The target was a DUF1993 domain-containing protein from Pseudomonadota.

Target sequence: MSLTQLLVPSYRNMLRTLSGLLEKAERQLADRTDELLSARLAADMYPLATQIRFAAYQAQEAVYRLHGQAVPESVQAVADEARNAGEAPGSIADARARLDEALAFLDGVSDDALDDRADQAVVVEVPGGIIFDMTGESFVRDWALPQFYFHVITAYAILRNQGVEIGKADFVPHMFAYLRPGTAPAG

Starting nanobody (VHH), numbered sequentially along the chain, as is the target: EVQLQASGGGLVQAGGSLRLSCAASGRTSSIFRMAWFRQAPGKEREFVTAISLESGSTSYTDSVKGRFTISRDNAKNTVYLEMNSLKPEDTAVYYCATEDVLRVFFLGGGGIYDYWGQGTQVTVSS

Computed backbone of the complex, before any changes:
């Protein structure tokens, strides 16, 4: 399995999904976007503004970590912004701009850029002296994708909980590219 | 497991300056962010500013932007709040608080501060 073809399309599809969800939310709840960006599923969970930015950050961070490279300051700033978004949520346009930046970054990743990294060591250091020793494959499977999807589904759940009319078709719109002609549900 | 000691409060005239400090002890390696909150008499506790001990990234509530500056000294496990152009509305007990690494990275939450100091009184006279 190509590690690049598993990871990069997954990131691209879901970042586009998030942007589409935000567009629907803005259209449906125009006067309440500030409240929406500050909404949380629980008091001790990050708000929508943070969830979007972490998804955008993680889609870039993973590529650097797989290459054993330091995350650039400009990319790290997105994570910092995410952690501060509870106090400074910005606008929906600001959140979508971070998604667009991550999408542009992914457009620059070649089709096989990560394929030689599956067996390579990936060391993740978390502040406080916590260290995880992984391989490229285990990092993608057990760290990068689960953490990314956590933020994507949490963002979806916040929007749904706030009354935005969205469903599974809005979560996986890219699956319709695989629809067999003539099998679409009638009316 | 983390103890926080806030100091540096006092009485100052409007337009004046104060410098608060918050020193952490105990399991300081578990601290991800340190923040200042304040509580005026009869009011809810409100966020003032925070700094990440990892990146140095800062955030400020709108009413203090341009007047207050938070900084850190990781070697001393201490953060400082430089308060300039003080106004009577800044009168409050100022509390420092910490956000834990495990909360940030494993609980998916933020804005919940795990440890709190006792506070230091700031009084700004007209």
């Amino acid at each position: 399995m190509s590690l690049t073809q598993l990871l990069v399309p997954s990131y691209r599809n879901m970042l586009r999904t998030l942007s589409g969800l935000l567009e629907k939310a803005e259209r449906q709840l125009a006067d309440r976007t500030d409240e929406l960006l500050s909404a949380r599923l629980a008091a001790d969970m990050y708000p929508l503004a943070t969830q979007i930015r972490f998804a955008a950050y993680q889609a870039q961070e993973a590529v650097y970590r797989l290459h054993g490279q330091a995350v650039p300051e400009s990319v790290q700033a997105v994570a910092d912004e995410a952690r501060n978004a509870g106090e400074a949520p910005g606008s929906i346009a600001d959140a979508r701009a971070r998604l667009d930046e991550a999408l542009a970054f992914l457009d620059g990743v070649s089709d096989d850029a990560l394929d030689d990294r599956a067996d390579q060591a990936v060391v993740v250091e978390v502040p406080g002296g916590i260290i995880f020793d992984m391989t490229g494959e285990s990092f993608v499977r057990d760290w990068a994708l689960p953490q990314f999807y956590f933020h994507v589904i949490t963002a979806y759940a916040i929007l749904r909980n706030q009354g935005v009319e969205i469903g599974k078709a809005d979560f996986v719109p890219h699956m319709f590219a695989y629809l067999r002609p003539g099998t679409a549900p009638a009316g | 497991e983390v103890q926080l000691q806030a100091s540096g409060g006092g009485l100052v005239q409007a337009g004046g300056s104060l410098r608060l400090s918050c020193a952490a002890s105990g399991r300081t390696s578990s601290i991800f962010r340190m923040a200042w909150f304040r509580q005026a008499p009869g009011k809810e506790r409100e966020f003032v500013t925070a700094i990440s001990l990892e990146s140095g990234s800062t955030s400020y509530t709108d009413s203090v932007k341009g007047r207050f500056t938070i900084s850190r000294d990781n070697a001393k496990n201490t953060v400082y709040l430089e308060m300039n152009s003080l106004k009577p509305e800044d009168t409050a007990v100022y509390y420092c608080a910490t956000e834990d690494v495990l909360r940030v990275f494993f609980l998916g939450g933020g804005g919940i501060y795990d440890y709190w100091g006792q506070g230091t009184q700031v009084t700004v006279s007209s």

All structures and binding outcomes described here were predicted by a model, not measured.

The first trial combined R103Q+F106V in the binder's CDR3, and according to the prediction, the pair made the binder far worse at holding the target. In the starting design, R103 only grazed the target's D44, while F106 packed against the target's F132. The variant had no reliable placement on the target, so its contacts could not be read. Valine is hydrophobic but short, and may have been unable to fill the space left by phenylalanine. Removing a positive charge near D44 could also have mattered, and the two effects could not be separated. The starting design was kept.

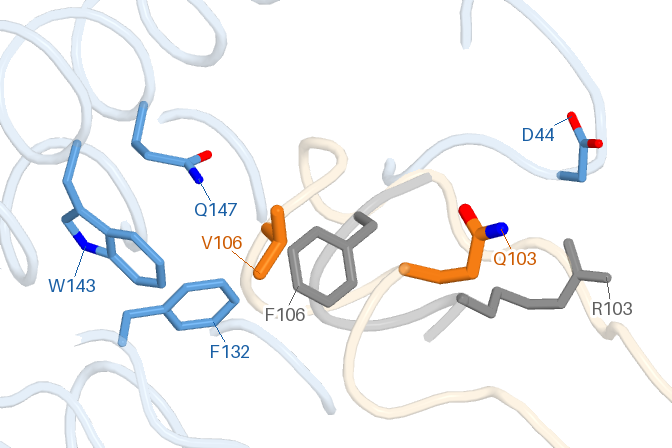
R103Q+F106V near the target's D44, F132, W143 and Q147, with old side chains in gray, new ones in orange and target residues in blue. Dashes in these pictures mark polar contacts in a single prediction; the text counts only contacts that most of the models share.

The second trial tested S29Q in CDR1, and the variant was predicted to keep about the affinity of the starting design. Serine had only brushed G128, in a loop of the target, and glutamine did the same. A longer polar side chain seemed to find nothing more to do at this edge of the interface, and the substitution was not carried forward.

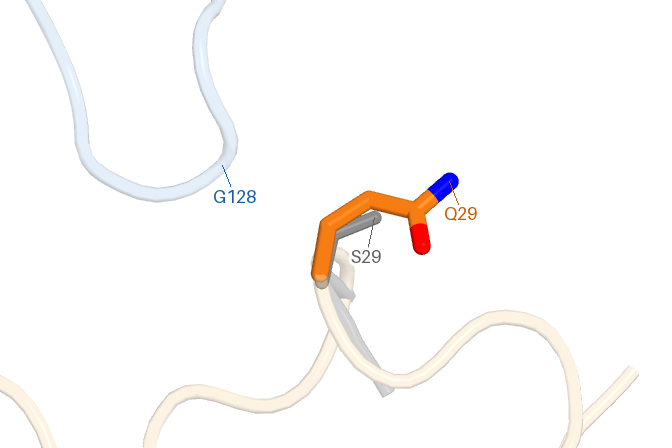
S29Q beside the target's G128.

When S59H+G108F was introduced in the third trial, the modelled complex was weaker. The binder's S59, in CDR2, had rested against the target's N84, and G108, in CDR3, had lightly touched the target's D44, M45, Y46 and F150. Both substitutions put a ring where there had been little or no side chain. Crowding at either site was a plausible cause, but the model could not place the variant with confidence, and neither substitution was tested alone. Both were dropped.

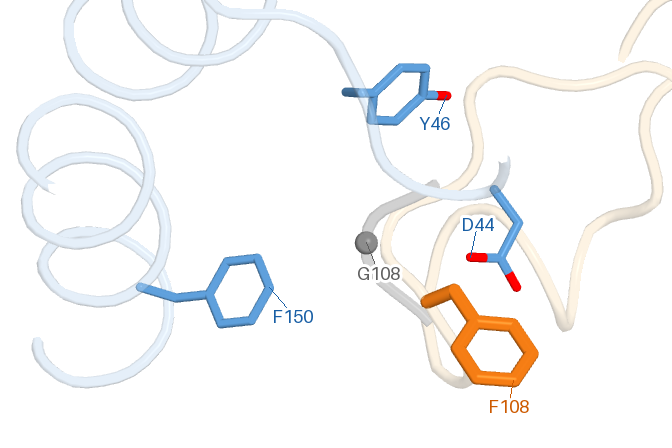
G108F with the target's D44, Y46 and F150.

After S55A, the fourth trial, the binder was predicted to bind far more loosely. The CDR2 serine had formed a hydrogen bond with D80, on a helix of the target. Alanine is essentially serine without its hydroxyl, yet this small change left no dependable model of the complex. The natural inference was that the target's carboxylate needed a hydrogen bond donor at this position. A single substitution like this teaches more than a combined one, because its outcome belongs to one residue. Serine stayed.

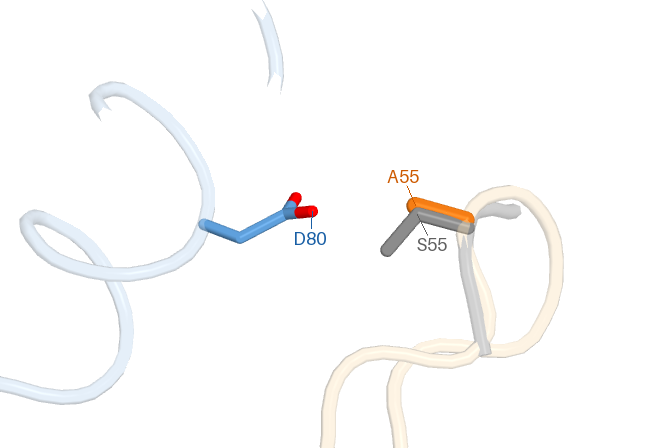
S55A laid onto the earlier design's pose, beside the target's D80.

The fifth trial paired R33L+I112S, which, from what the model said, likely diminished binding severely. The binder's R33, in CDR1, had made a salt bridge with the target's E87 and a hydrogen bond to the backbone of the target's R83. Leucine's side chain can do neither. In CDR3, I112 had packed against the target's D44, and serine offered much less surface for that. With no trustworthy pose to inspect, either loss could have been responsible, and the starting design remained the best design so far.

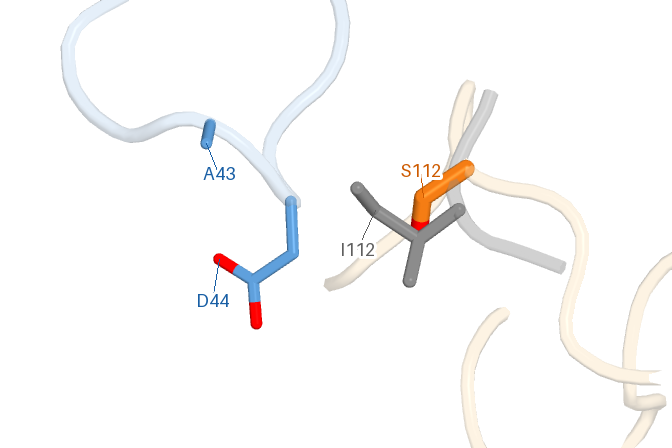
I112S near the target's A43 and D44.

In the sixth trial, according to the prediction, S29E+F105I+G108P made the binder much worse at holding the target. The binder's S29 and G108 had made only glancing contacts, whereas F105 had lain against the target's V126 and P127. Isoleucine kept the hydrophobic character but gave up the broad, flat ring. Proline restricts the backbone far more than glycine and might have distorted CDR3, while glutamate added a charge near the target's G128. No convincing complex emerged to distinguish these possibilities, and all three substitutions were discarded.

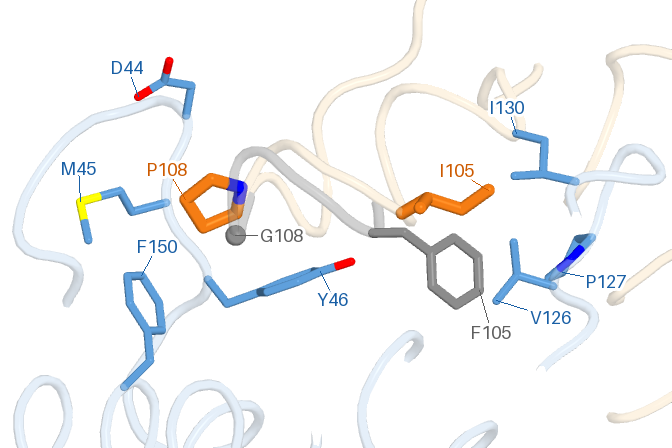
F105I and G108P with the target's D44, M45, Y46, V126, P127, I130 and F150.

The seventh trial made V104A+L107K+I112V, all in CDR3, and the variant was predicted to gain affinity for the target. The binder's L107 had made no consistent contact, but lysine there formed a salt bridge with the target's D44. V112 still packed against D44, as isoleucine had, while A104 gave up valine's faint contacts with the target's Y46 and R83.

Elsewhere, the binder's F105 gained packing against the target's W143. The binder's F32 and E54 lost their packing on the target's P127, and R33 lost its hydrogen bond to the backbone of the target's R83. The new charge pair and aromatic contact may have outweighed these losses, though no single substitution could be credited. This variant became the best design so far.

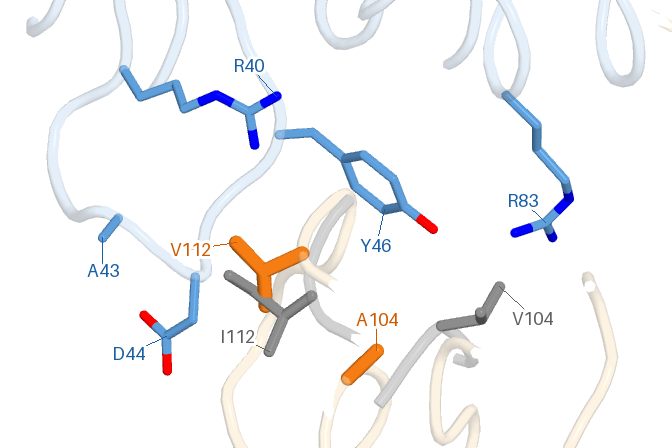
V104A and I112V with the target's R40, A43, D44, Y46 and R83.

When S55R was introduced into that design in the eighth trial, the modelled complex was about as tight as before. Arginine replaced serine's hydrogen bond to the target's D80 with salt bridges to D80 and E73, and it packed against the target's Q76 and D80. Meanwhile, the binder's nearby S57 lost its hydrogen bond to the target's N84. That loss, or the cost of ordering a long, flexible side chain, may have offset the gains. Taken with S55A, the result suggested that a polar partner for D80 mattered more here than size. The substitution was not kept.

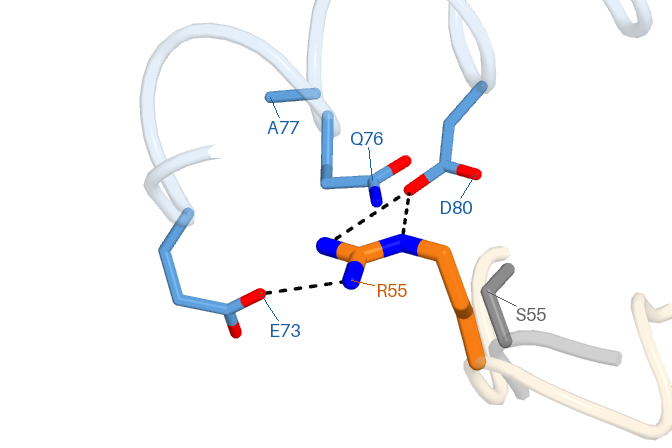
S55R with the target's E73, Q76, A77 and D80.

After R33E, the ninth trial, the binder was expected to bind much more loosely. In the best design so far, R33 had hydrogen bonded to the target's N84 and formed a salt bridge with its E87. The variant could not be placed reliably. Glutamate lacks arginine's hydrogen bond donors and would have brought a negative charge close to E87, probably turning attraction into repulsion. This also made R33L a more plausible contributor to the fifth trial's loss. Arginine was retained.

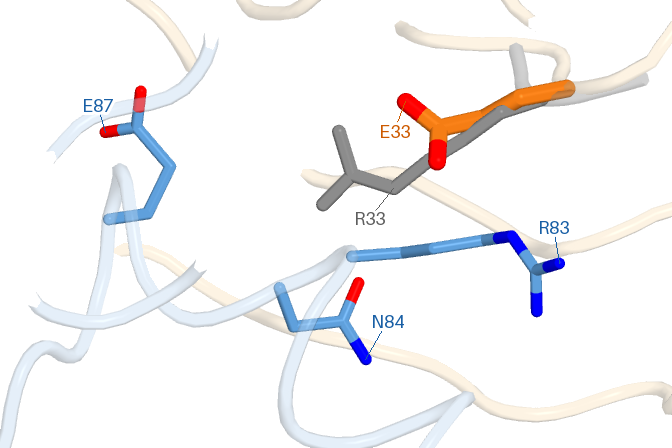
R33E near the target's R83, N84 and E87.

The tenth trial combined D100N+G108D in CDR3, and from what the model said, the pair likely enhanced binding. Neither aspartate nor asparagine at the binder's position 100 made a lasting contact with the target. G108 had grazed the target's M45 and F150, and D108 grazed its D44, M45 and Y46. These local contacts did not explain the gain.

The binder as a whole shifted, however. Its R33 gave up the salt bridge with the target's E87 and recovered the hydrogen bond to the backbone of R83. The backbone of the binder's T58 bonded to the target's N84, and the binder's L102 packed against the target's I130. The substitutions may have acted indirectly, by changing the shape or charge distribution of CDR3. Both were carried forward in the new best design so far.

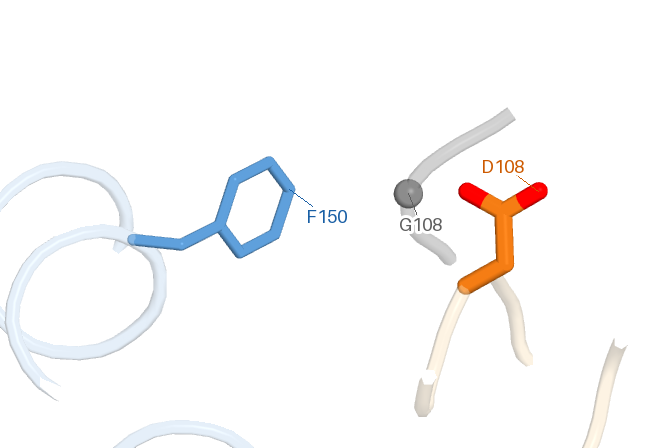
G108D with the target's F150.

In the eleventh trial, according to the prediction, F105V+K107L+V112L made the binder far worse at holding the target. By then, the binder's F105 packed against a hydrophobic patch formed by the target's V124, V126, F132 and W143, which valine would probably have covered poorly. K107 now lay against the target's F54 and Y57, with its charge close to the like charge of the target's R83, and V112 still rested on the target's D44.

Leucine at 107 would have removed that repulsion, but any benefit was hidden in a variant with no credible pose. As in the sixth trial, loss of the F105 ring was a suspect that had not been isolated. None of the three substitutions was kept.

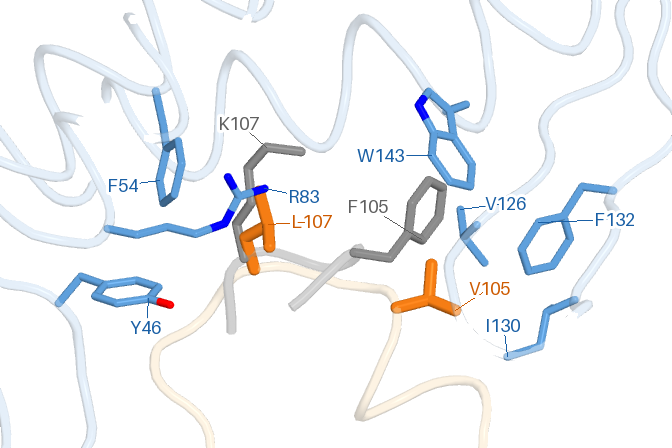
F105V and K107L with the target's Y46, F54, R83, V126, I130, F132 and W143.

The twelfth trial tested F106L alone, and the variant was predicted to gain affinity. The CDR3 phenylalanine had packed against the target's W143 while its backbone hydrogen bonded to the target's Q147, and leucine preserved both interactions. The binder also lost the T58 bond to the target's N84 and the L102 packing on I130, so the contacts gave no clear reason for the improvement. Leucine may simply have fitted beside W143 more comfortably than a rigid ring. Position 106 evidently did not need to be aromatic, although the first trial left doubt about a side chain as short as valine. This variant became the best design so far.

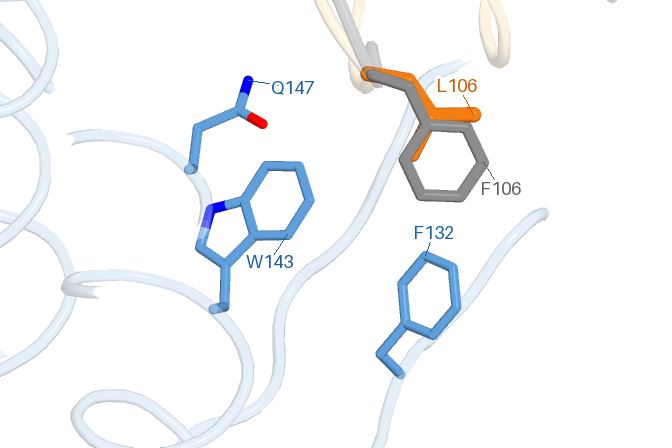
F106L with the target's F132, W143 and Q147.

When E54L was introduced in the thirteenth trial, the modelled complex was much weaker. The binder's E54, in CDR2, had packed against the target's P127. Leucine might have seemed a natural partner for a proline ring, but the model no longer settled on a pose. The old contact alone did not explain this. Glutamate's unbranched stem may have fitted better, or its charge may have helped to position the loop. E54 stayed.

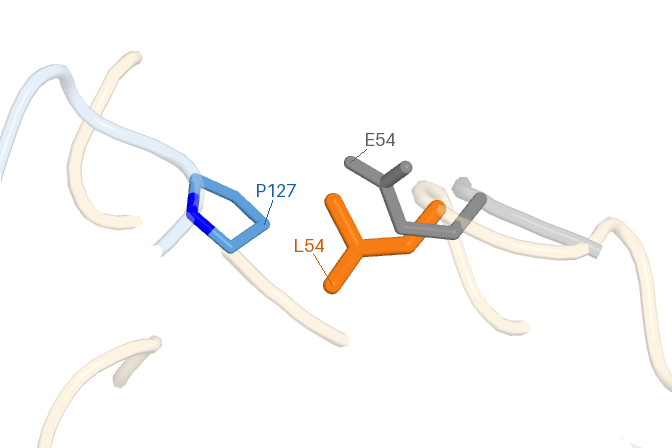
E54L beside the target's P127.

After E54R+K107Y, the fourteenth trial, the binder was predicted to bind far more loosely. The binder's E54 had rested on the target's P127, and its K107 on the target's F54 and Y57. Arginine reversed the charge at 54, while tyrosine put a broad ring in place of lysine's slender chain. The variant's placement was too uncertain to show which mattered. Given E54L, losing glutamate could have been enough, so the trial said little about tyrosine itself. Both substitutions were set aside.

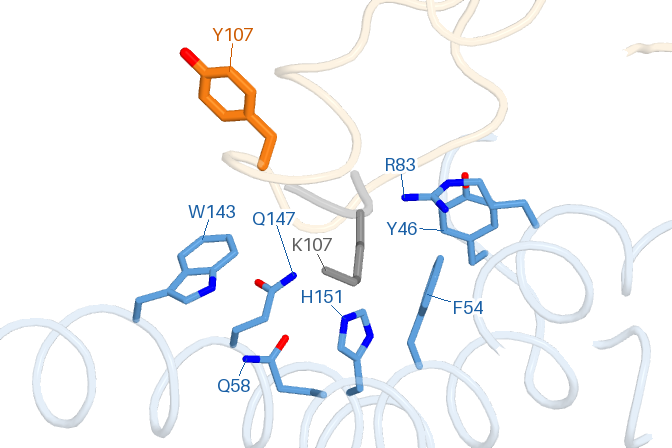
K107Y laid onto the earlier design's pose, with the target's Y46, F54, Q58, R83, W143, Q147 and H151.

The fifteenth trial made S29Y+R33D+V101I, which, from what the model said, likely diminished binding sharply. The binder's S29 had skimmed the target's P127 and G128, R33 had bonded to the backbone of the target's R83, and V101, in CDR3, had packed against the target's V126 and P127. No reliable complex was found. Aspartate could not supply arginine's hydrogen bond, which fitted the earlier results at position 33, though added bulk at 29 or 101 might also have interfered. The variant was dropped.

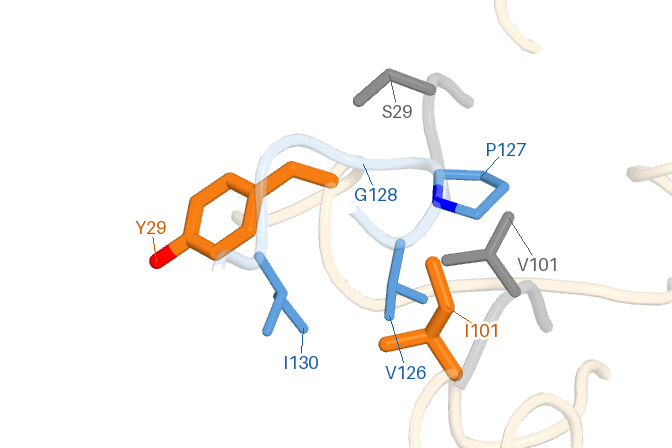
S29Y and V101I with the target's V126, P127, G128 and I130.

The best design overall came from the twelfth trial and carried D100N+V104A+F106L+L107K+G108D+I112V, all in CDR3. It was predicted to bind far better than the starting design, with a confidently modelled interface.

Final sequence: EVQLQASGGGLVQAGGSLRLSCAASGRTSSIFRMAWFRQAPGKEREFVTAISLESGSTSYTDSVKGRFTISRDNAKNTVYLEMNSLKPEDTAVYYCATENVLRAFLKDGGGVYDYWGQGTQVTVSS

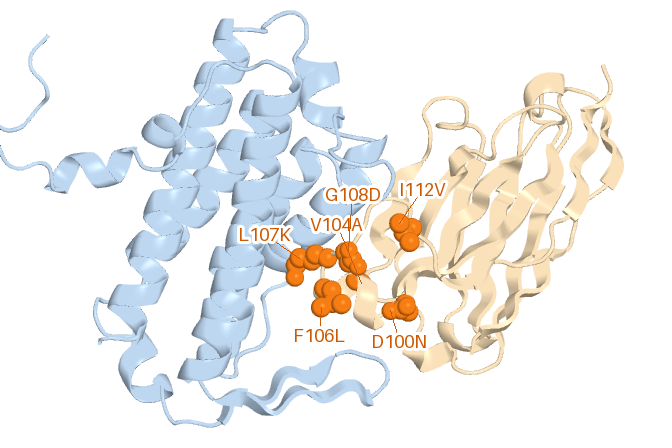
The whole final complex, with the target in pale blue, the binder in pale orange and the side chains that differ from the start as orange spheres.

Against this target, the predictions favored polar partners along the helix bearing D80, R83 and N84. The binder did best with arginine at 33, hydrogen bonding to the backbone of the target's R83, and with a donor at 55 facing the target's D80, where serine sufficed and arginine did about as well. The binder's small S57 and S59 lay against the same helix, and glutamate was preferred at its position 54, beside the target's P127.

In CDR3, the predictions favored hydrophobic side chains against the target's V124, V126, P127, F132 and W143, supplied by valine at 101, phenylalanine at 105 and leucine at 106. The binder's K107 lay on the target's F54 and Y57, and its V112 on the target's D44. Backbone hydrogen bonds also held the loop, running from the binder's A104 to the target's R83, L106 to Q147, G109 to Y46, and G110 to R40 and D44. N100 and D108 were favored as a pair, despite making little direct contact.

The clearest things to avoid in the binder, by these predictions, were an acidic residue at 33, alanine at 55 and leucine at 54. Short, branched replacements for F105, valine at 106, and phenylalanine or proline at 108 were also suspect, although each was tested only alongside other substitutions.